Engineer: The target is zebrafish Isthmin-1 (ism1): LFGVDTDSCERWMNCKSEFLKKYMSKVATDLPSCPCFYPTEVAYSTADVHDANTKRNFRWKDASGPKEKLEIYKPTARYCIRSMLTLESTTLAAQHCCYDDSMKLITRGKGAGTPNLISTEFSADLHYKVDILPWIICKGDWSRYNHARPPNNGQKCAENPQDE

The starting antibody Fv, numbered sequentially along its heavy (H:) and light (L:) chains, is: VH: EVQLQQSGPGLVKPSQTLSLTCAISGDSVSSYNAAWNWIRQSPSRGLEWLGKTYYRSKWYNDYAVSVKGRITINPDTSKNQFSLQLNSVTPEDTAVFYCARDTIFGVLKEYFDYWGQGTLVTVSS VL: DIVMTQSPDSLAVSLGERATINCKSSQSVLYSSDNKNYLAWYQQKPGQPPNLLIYWASTRESGVPDRFSGSGSGTDFTLTISSLQAEDVAVYYCQQYYSTPYTFGPGTKVEIK

Predicted starting complex, target first:
């Protein structure tokens, strides 16, 4: 009955807002699954990738530049991508996928991508408040933070890293 | 409003360590909306960014390659300050030194919105 | 390192006339993920620290007069003072904040003709 969580991180994780629950459900149906390998053409432009689960094409852009601060937020990742908003989008969310040095999708741990509830295309400030600040409030505890985020491995890419 | 107040000696002998302190009011050195920088200015080099310290789940430091290995920037949360130490100085390190805040609220805006008053540090025998 | 250059080195302009300062970066400072140019402009008067004028290439900082405007994208940028005032006599610097080390241009001195 009583939560023992007086921690700001745990309060955020246990948020019971009906709006947030409905939004998260819409995000889960609106976003593509991450490609299992980094689409290398994003290094030069954007990549158009068919998503079999939603039967839609999504355009992806690189998210690996220095402003991403991967050394802070995704320390085991070498490359990341984000899905771009489309006219068919029903949310403001963007899929976020991160890849190791071999260009394979990281599916768990500190380097795994974290779907953005608010796309940086829509608002960088709201993205920071909604997607980044909770992780900071959780003191970088990926295990607690990741339980509250939508999944991104709908294509069932091979588990990575394999140990741990 | 944010204010940065610098202190430290203006004269340092070659091969010794330059040490400066920047006191912060109107903000916290541990704020997750800011980072704390040192920048120097000399006639020969112009404005030169030296490094920064900031808190994001833990403390991070980024240092310019030109001074890496000689520089240390330390936060002091109890005094709400951050410091610069530059080892093994030479006369080429003579400059006006500034502390500066950059804000990373939102899209990691790393331009410098508040500056300290500046401290001329002369390196000579 | 991203090298920043400015032109001219100095500029003399009559009161009320337009001053134009150019800045060029050795690499693009436009980030494709958010479509922003990570380029700032500062004004520095003698004995004072630099003072922020413009960020994201064209966004005026609060309290900066409308006569200051920034433009450009990628590697080429311009600061324009549409009608020079006596208090605008200063050195102006561009700065990239796309990647560390953050680097500044060498400055452009603006004087009254």
């Amino acid at each position: 009955l009583f939560g023992v969580d007086t921690d700001s991180c745990e309060r955020w994780m246990n948020c019971k807002s009906e709006f947030l629950k409905k939004y998260m459900s819409k995000v889960a149906t609106d976003l593509p699954s991450c490609p299992c390998f980094y689409p290398t053409e994003v290094a030069y432009s954007t990549a158009d990738v068919h998503d079999a689960n939603t039967k839609r094409n999504f355009r992806w852009k690189d998210a690996s530049g220095p402003k991403e601060k991967l050394e802070i937020y995704k320390p085991t990742a070498r490359y990341c991508i984000r899905s771009m908003l489309t006219l068919e989008s029903t949310t403001l969310a963007a899929q976020h996928c991160c890849y190791d040095d071999s260009m394979k999708l990281i599916t768990r741990g500190k380097g795994a991508g974290t779907p953005n509830l608010i796309s940086t295309e829509f608002s960088a400030d709201l993205h920071y408040k909604v997607d980044i600040l909770p992780w900071i409030i959780c003191k970088g505890d990926w295990s607690r933070y990741n339980h509250a985020r939508p999944p991104n491995n709908g294509q069932k890419c091979a588990e990575n890293p394999q140990d741990e | 409003e944010v204010q940065l107040q610098q202190s430290g000696p203006g004269l340092v002998k070659p091969s010794q360590t330059l040490s400066l302190t920047c006191a912060i009011s109107g903000d916290s050195v541990s704020s997750y909306n800011a980072a704390w920088n040192w920048i120097r200015q000399s006639p020969s080099r112009g404005l030169e960014w030296l490094g920064k310290t900031y808190y994001r789940s833990k403390w991070y430091n980024d240092y310019a390659v030109s001074v890496k290995g000689r520089i240390t920037i330390n936060p002091d949360t109890s005094k709400n300050q951050f410091s610069l130490q530059l080892n093994s100085v030479t006369p080429e390190d003579t400059a006006v030194f500034y502390c500066a805040r950059d804000t990373i609220f939102g899209v990691l805006k790393e331009y410098f919105d508040y500056w300290g008053q500046g401290t001329l540090v002369t390196v000579s025998s | 390192d991203i090298v920043m250059t400015q032109s001219p080195d100095s500029l003399a302009v009559s009161l009320g006339e337009r001053a134009t300062i150019n800045c060029k970066s050795s690499q693009s400072v436009l980030y494709s993920s958010d479509n922003k140019n990570y380029l700032a402009w500062y004004q520095q008067k003698p004995g004072q620290p630099p003072n922020l004028l413009i960020y994201w290439a064209s966004t005026r900082e609060s309290g900066v007069p409308d006569r200051f405007s920034g433009s450009g994208s990628g590697t080429d940028f311009t600061l324009t003072i549409s009608s020079l005032q006596a208090e605008d006599v200063a050195v102006y610097y561009c700065q990239q904040y796309y990647s560390t080390p953050y680097t500044f241009g060498p400055g452009t001195k603006v004087e009254i003709k």

Analyst: All structures and outcomes here are computed predictions, so real binding may differ.

Engineer: What does H:Y32M/H:G106W do?

Analyst: It is computed to be strongly unfavorable. In CDR-H1, H:Tyr32 lies against the target's Leu133 and Ile136, while H:Gly106 in CDR-H3 skims target residues Ala124, Asp125 and Tyr128. Losing the ring or crowding that helix could hurt, but the variant cannot be placed reliably, so its contacts are unknown. The starting design remains the template.

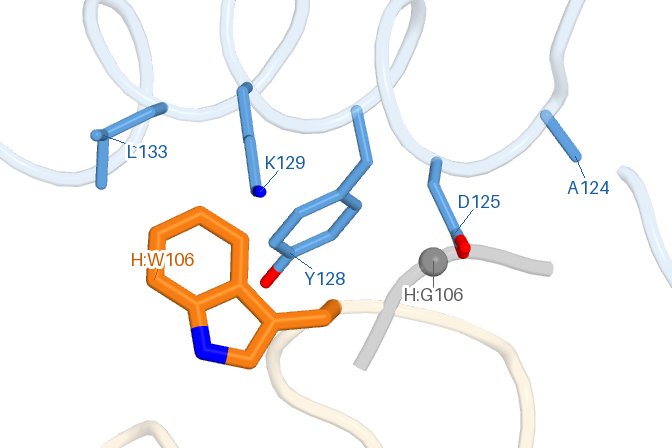
H:G106W near Ala124, Asp125 and Tyr128, with the old side chain gray, the new one orange and target residues blue. Here and below, any dashes link polar atoms that lie close in one sampled model; a bond that most other predictions lack is treated as absent in the text.

Engineer: What about H:K52R/H:V107I/H:K109D?

Analyst: The modelled interaction gets slightly weaker, so the template stays. H:Arg52 keeps a positive charge near the target's Lys69, presumably leaving that repulsion unrelieved. H:Ile107 meets Ile132 where valine meets Ala124, and H:Asp109 gives up lysine's faint contact with Asp125.

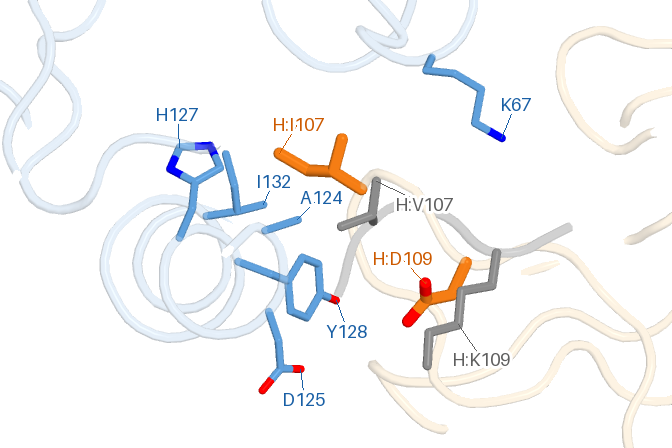
H:V107I/H:K109D with target residues Ala124, Asp125 and Ile132.

Engineer: And H:V107D/L:S32R?

Analyst: This variant is predicted to bind much more tightly and becomes the template. H:Asp107 leaves Ala124 for Lys69 and a hydrogen bond with Tyr73, bringing an acid to a lysine-rich patch. In CDR-L1, serine's backbone bond to Lys61 gives way to L:Arg32, whose long side chain bonds to the Val42 backbone and rests on Tyr44. Either mutation could drive the gain.

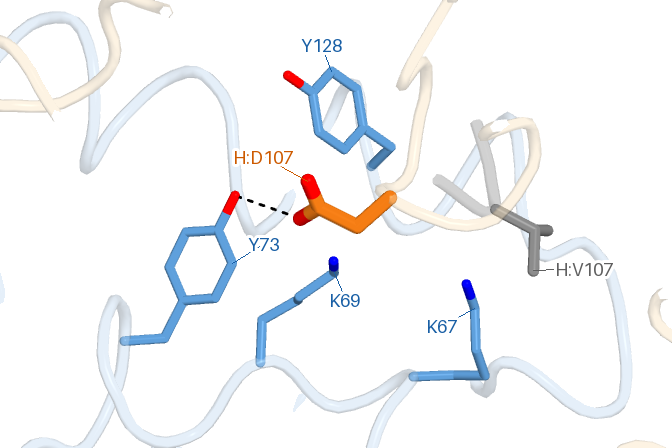
H:V107D near target Lys69 and Tyr73, with the old binder overlaid on the new pose.

Engineer: How does H:S57N/H:L108W fare?

Analyst: Predicted binding is essentially unchanged, and neither mutation is kept. H:Asn57 in CDR-H2 adds Lys139 to the existing Trp135 contact. Where leucine only grazes Lys67 and Ala124, H:Trp108 bonds to the Lys67 backbone and touches His127. L:Tyr98 loses Lys67, which may offset these additions.

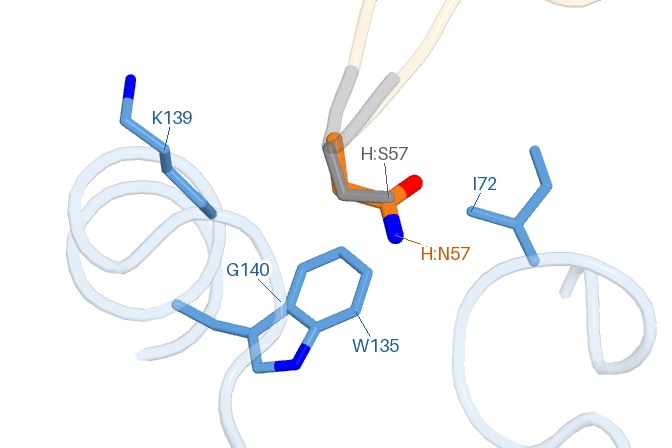
H:S57N beside target Trp135 and Lys139.

Engineer: What happens with L:R32S/L:S33D?

Analyst: The modelled interaction gets much weaker, and the pair is dropped. L:Ser32 loses Val42 and Tyr44. L:Asp33 exchanges backbone-mediated bonds with Lys61 and Asp62 for salt bridges to Lys61 and Arg82, but sits near the negative Glu68. L:Tyr31 also loses Gly65 and Glu68, suggesting a disturbed loop that the salt bridges cannot make up for.

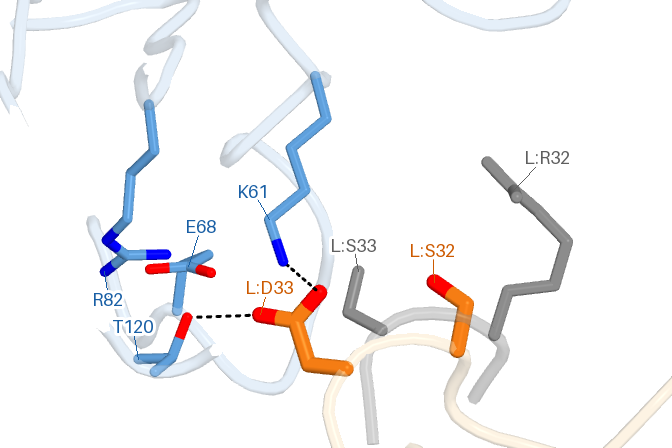
L:R32S/L:S33D near target Lys61, Glu68 and Arg82, with the old binder overlaid on the new pose.

Engineer: And H:F105W/H:L108M/L:R32S?

Analyst: That is computed to be unfavorable, so the template holds. H:Trp105 keeps phenylalanine's contacts with Tyr128 and Lys129 but not Asp125, while H:Met108 settles against Ala124, Asp125 and Tyr128. L:Ser32 merely brushes Lys61, and losing arginine's reach may outweigh the methionine's packing.

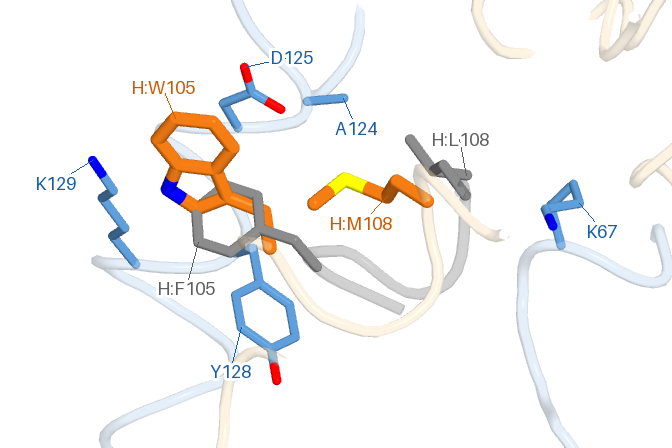
H:F105W/H:L108M with target Ala124, Asp125, Tyr128 and Lys129.

Engineer: What about H:L108W/L:S99T?

Analyst: The modelled interaction gets stronger, and both mutations join the template. Replacing the loosely engaged leucine, H:Trp108 lies against Lys69, Ile72 and Tyr73, hydrogen bonding to Tyr73 and, through its backbone, to Lys67. L:Thr99 in CDR-L3 touches Pro66 just as serine does. The broad ring plausibly suits this patch, but alongside H:S57N it sits differently with no net gain, so it cannot take sole credit.

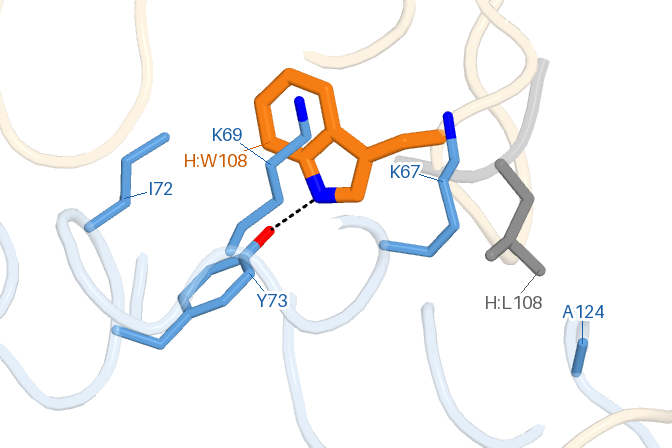
H:L108W among target Lys67, Lys69, Ile72 and Tyr73.

Engineer: How does H:S57N/H:F105Y/L:R32S compare?

Analyst: It is predicted to bind more weakly and is set aside. H:Asn57 additionally reaches Gly140, and H:Tyr105 gains a hydrogen bond to Lys129. However, arginine's hold on Val42, Ala43 and Tyr44 disappears, and H:Trp108 slips off Lys69 and Ile72, which probably costs more.

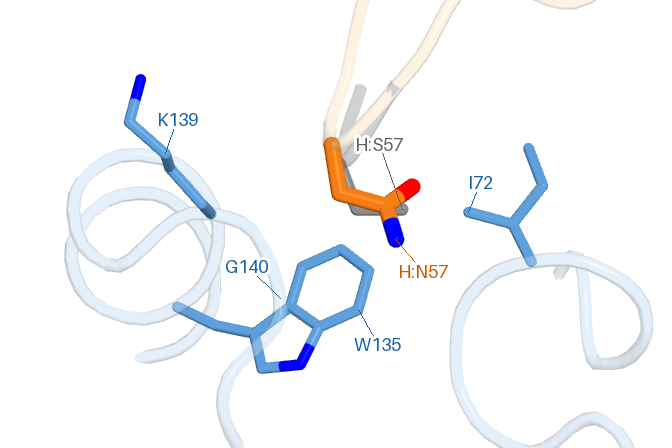
H:S57N with target Trp135, Lys139 and Gly140.

Engineer: And H:F105Y/H:D107E/L:R32S?

Analyst: The combination is computed to be unfavorable, leaving the template as it is. H:Tyr105 bonds to Lys129 but leaves Asp125. H:Glu107 reaches Ala124, whereas the aspartate has no stable partner in this template. L:Ser32 finds nothing to replace arginine's contacts, a possible source of the decline.

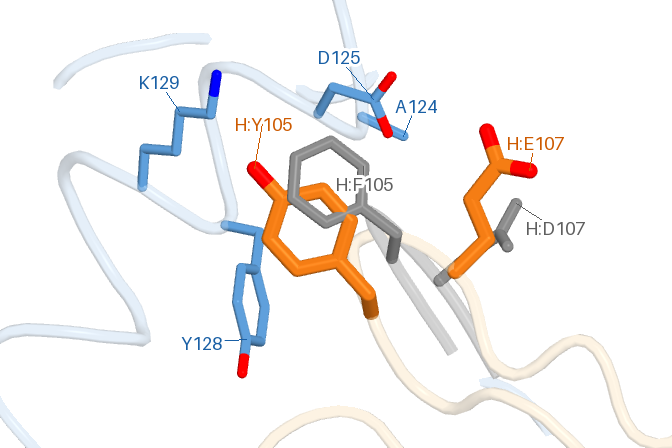
H:F105Y/H:D107E along target Ala124, Asp125, Tyr128 and Lys129.

Engineer: What does H:W108M/L:R32S/L:N35D give?

Analyst: A weaker modelled interaction, so nothing carries forward. H:Met108 touches Ala124 instead of covering Lys69, Ile72 and Tyr73. L:Ser32 trades the stretch from Val42 to Tyr44 for a backbone bond to Lys61. L:Asp35, replacing an unengaged asparagine, scarcely reaches that lysine.

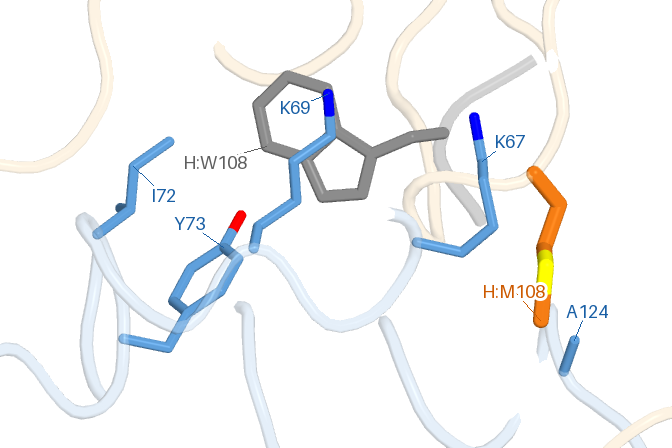
H:W108M with target Lys69, Ile72, Tyr73 and Ala124.

Engineer: What about H:F105Y/L:N35D?

Analyst: This variant is predicted to bind slightly more tightly and becomes the template. H:Tyr105 covers Asp125, Tyr128 and Lys129 as phenylalanine does, and neither residue at L:35 has a lasting contact, so the mutated sites don't explain the gain. Elsewhere, H:Tyr55 meets Ile136 and H:Lys52 is no longer close to Lys69, which may help.

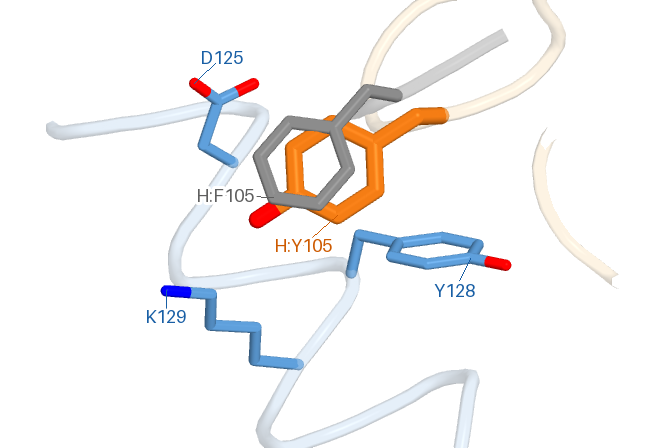
H:F105Y against target Asp125, Tyr128 and Lys129.

Engineer: And H:D102E/H:W108M/L:R32S?

Analyst: It is computed to be strongly unfavorable and is discarded. Neither acid at H:102 steadily touches the target. H:Met108 contacts Lys67 and Lys69 but misses Ile72 and Tyr73, while L:Ser32 loses arginine's contacts. H:Lys52 also returns to the neighborhood of Lys69.

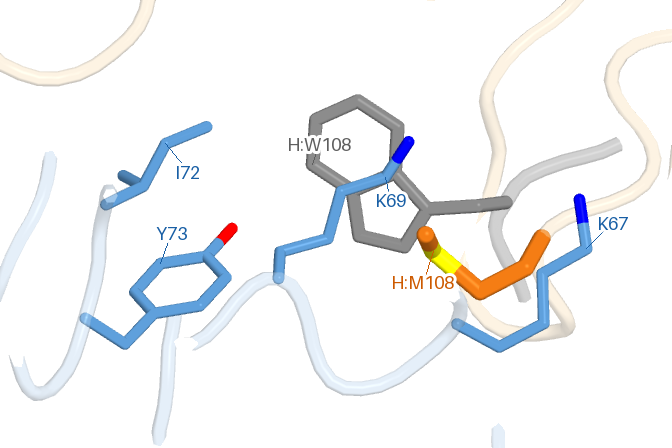
H:W108M beside target Lys67, Lys69, Ile72 and Tyr73.

Engineer: How does H:N33H/H:W108M/L:R32S do?

Analyst: The modelled interaction weakens, and the template stands. Histidine loses the hydrogen bond from H:Asn33 to Tyr128. H:Met108 abandons tryptophan's patch for Ala124 and Tyr128, and L:Ser32 leaves the Tyr44 region, only skimming Lys61 and Asp62.

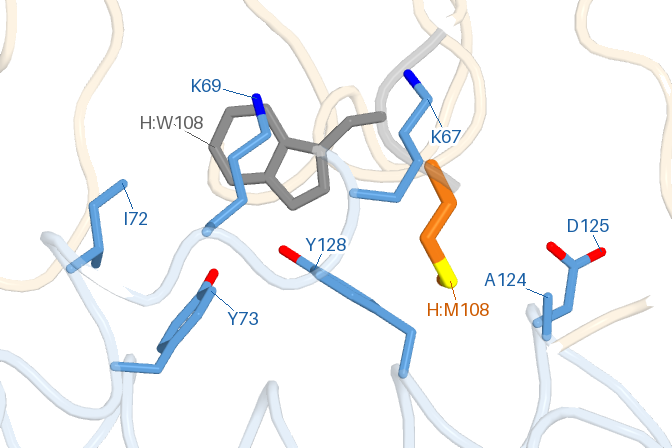
H:W108M with target Ile72, Tyr73, Ala124 and Tyr128.

Engineer: What about just H:W108M/L:R32S?

Analyst: It is predicted to bind more weakly and is not kept. Methionine reaches only Ala124 and serine has no stable partner, so the tryptophan and arginine contacts are both gone. By comparison, adding H:N33H seems to matter little, whereas H:D102E appears to deepen the loss, for reasons its contacts don't reveal.

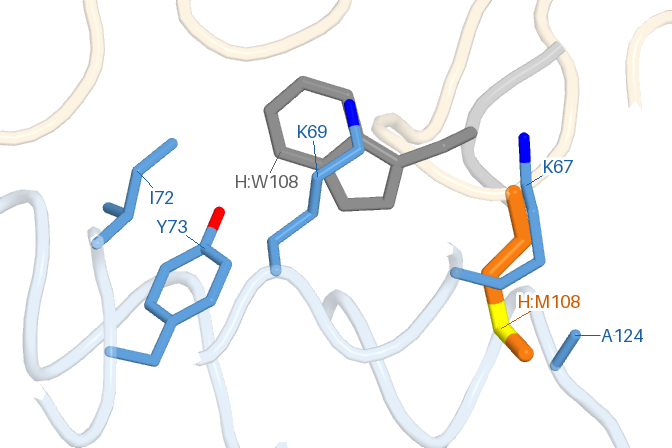
H:W108M near target Lys69, Ile72, Tyr73 and Ala124.

Engineer: And H:N33D/H:A35T/L:R32S?

Analyst: Those mutations are computed to be unfavorable together and are dropped. H:Asp33 touches Tyr128 without asparagine's hydrogen bond, and H:Thr35, like alanine, has no consistent contact. L:Ser32 bonds to Lys61 through its backbone, apparently a poor substitute for arginine's contacts.

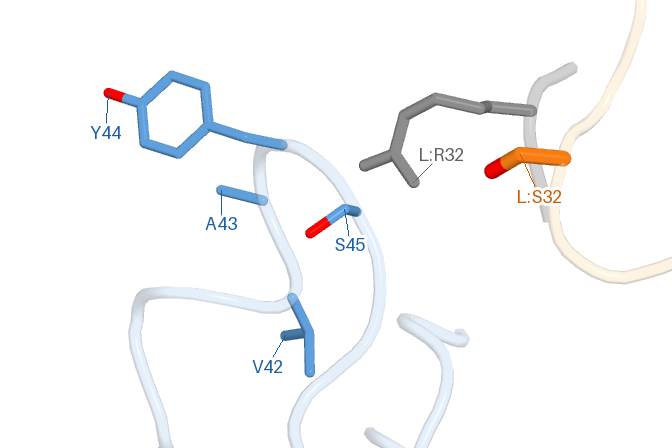
L:R32S beside target Val42, Ala43 and Tyr44.

Engineer: Which design comes out best overall?

Analyst: The one carrying H:F105Y/H:V107D/H:L108W/L:S32R/L:N35D/L:S99T, which has a confidently modelled interface and is predicted to bind much more tightly than the start: VH: EVQLQQSGPGLVKPSQTLSLTCAISGDSVSSYNAAWNWIRQSPSRGLEWLGKTYYRSKWYNDYAVSVKGRITINPDTSKNQFSLQLNSVTPEDTAVFYCARDTIYGDWKEYFDYWGQGTLVTVSS VL: DIVMTQSPDSLAVSLGERATINCKSSQSVLYRSDDKNYLAWYQQKPGQPPNLLIYWASTRESGVPDRFSGSGSGTDFTLTISSLQAEDVAVYYCQQYYTTPYTFGPGTKVEIK

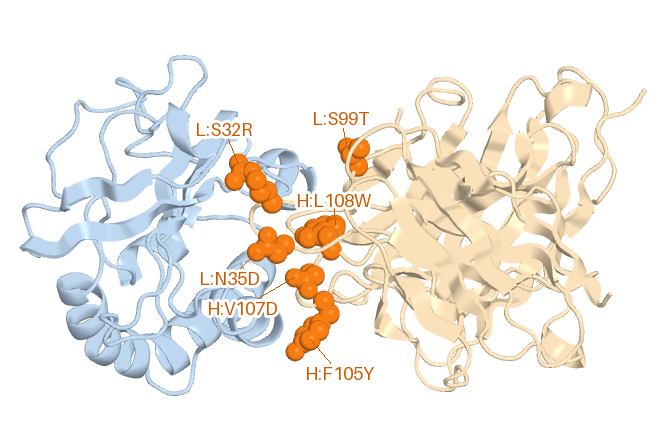
The final complex, with the target pale blue, the binder pale orange and the mutated side chains as orange spheres.

Engineer: What does this target want from a binder?

Analyst: The predictions favor a long hydrogen bond donor, arginine, at L:32 to reach the Val42 and Ala43 backbone, and a large aromatic, tryptophan, at H:108 across Lys69, Ile72 and Tyr73. Neither mutation appears alone, so both roles are inferred. Aspartate at H:107 accompanies the largest gain but ends without a steady contact.

Around the target's Lys67 and Lys69, they favor the acidic H:Glu110 for salt bridges and the tyrosines L:Tyr31, L:Tyr38, L:Tyr97, L:Tyr98 and L:Tyr102 for packing and hydrogen bonds. The helical stretch from Asp125 to Ile136 takes aromatic rings at H:32, H:55 and H:105, plus an amide at H:33, while H:Arg56 spans from Ile72 to Ile136.

They disfavor combinations that shorten L:32 to serine, replace H:Trp108 with methionine, put an acid at L:33 near Glu68, lengthen H:Asp102, or remove the H:Tyr32 ring while enlarging H:Gly106. Extra contacts, even salt bridges, are not expected to guarantee a gain when established ones are lost.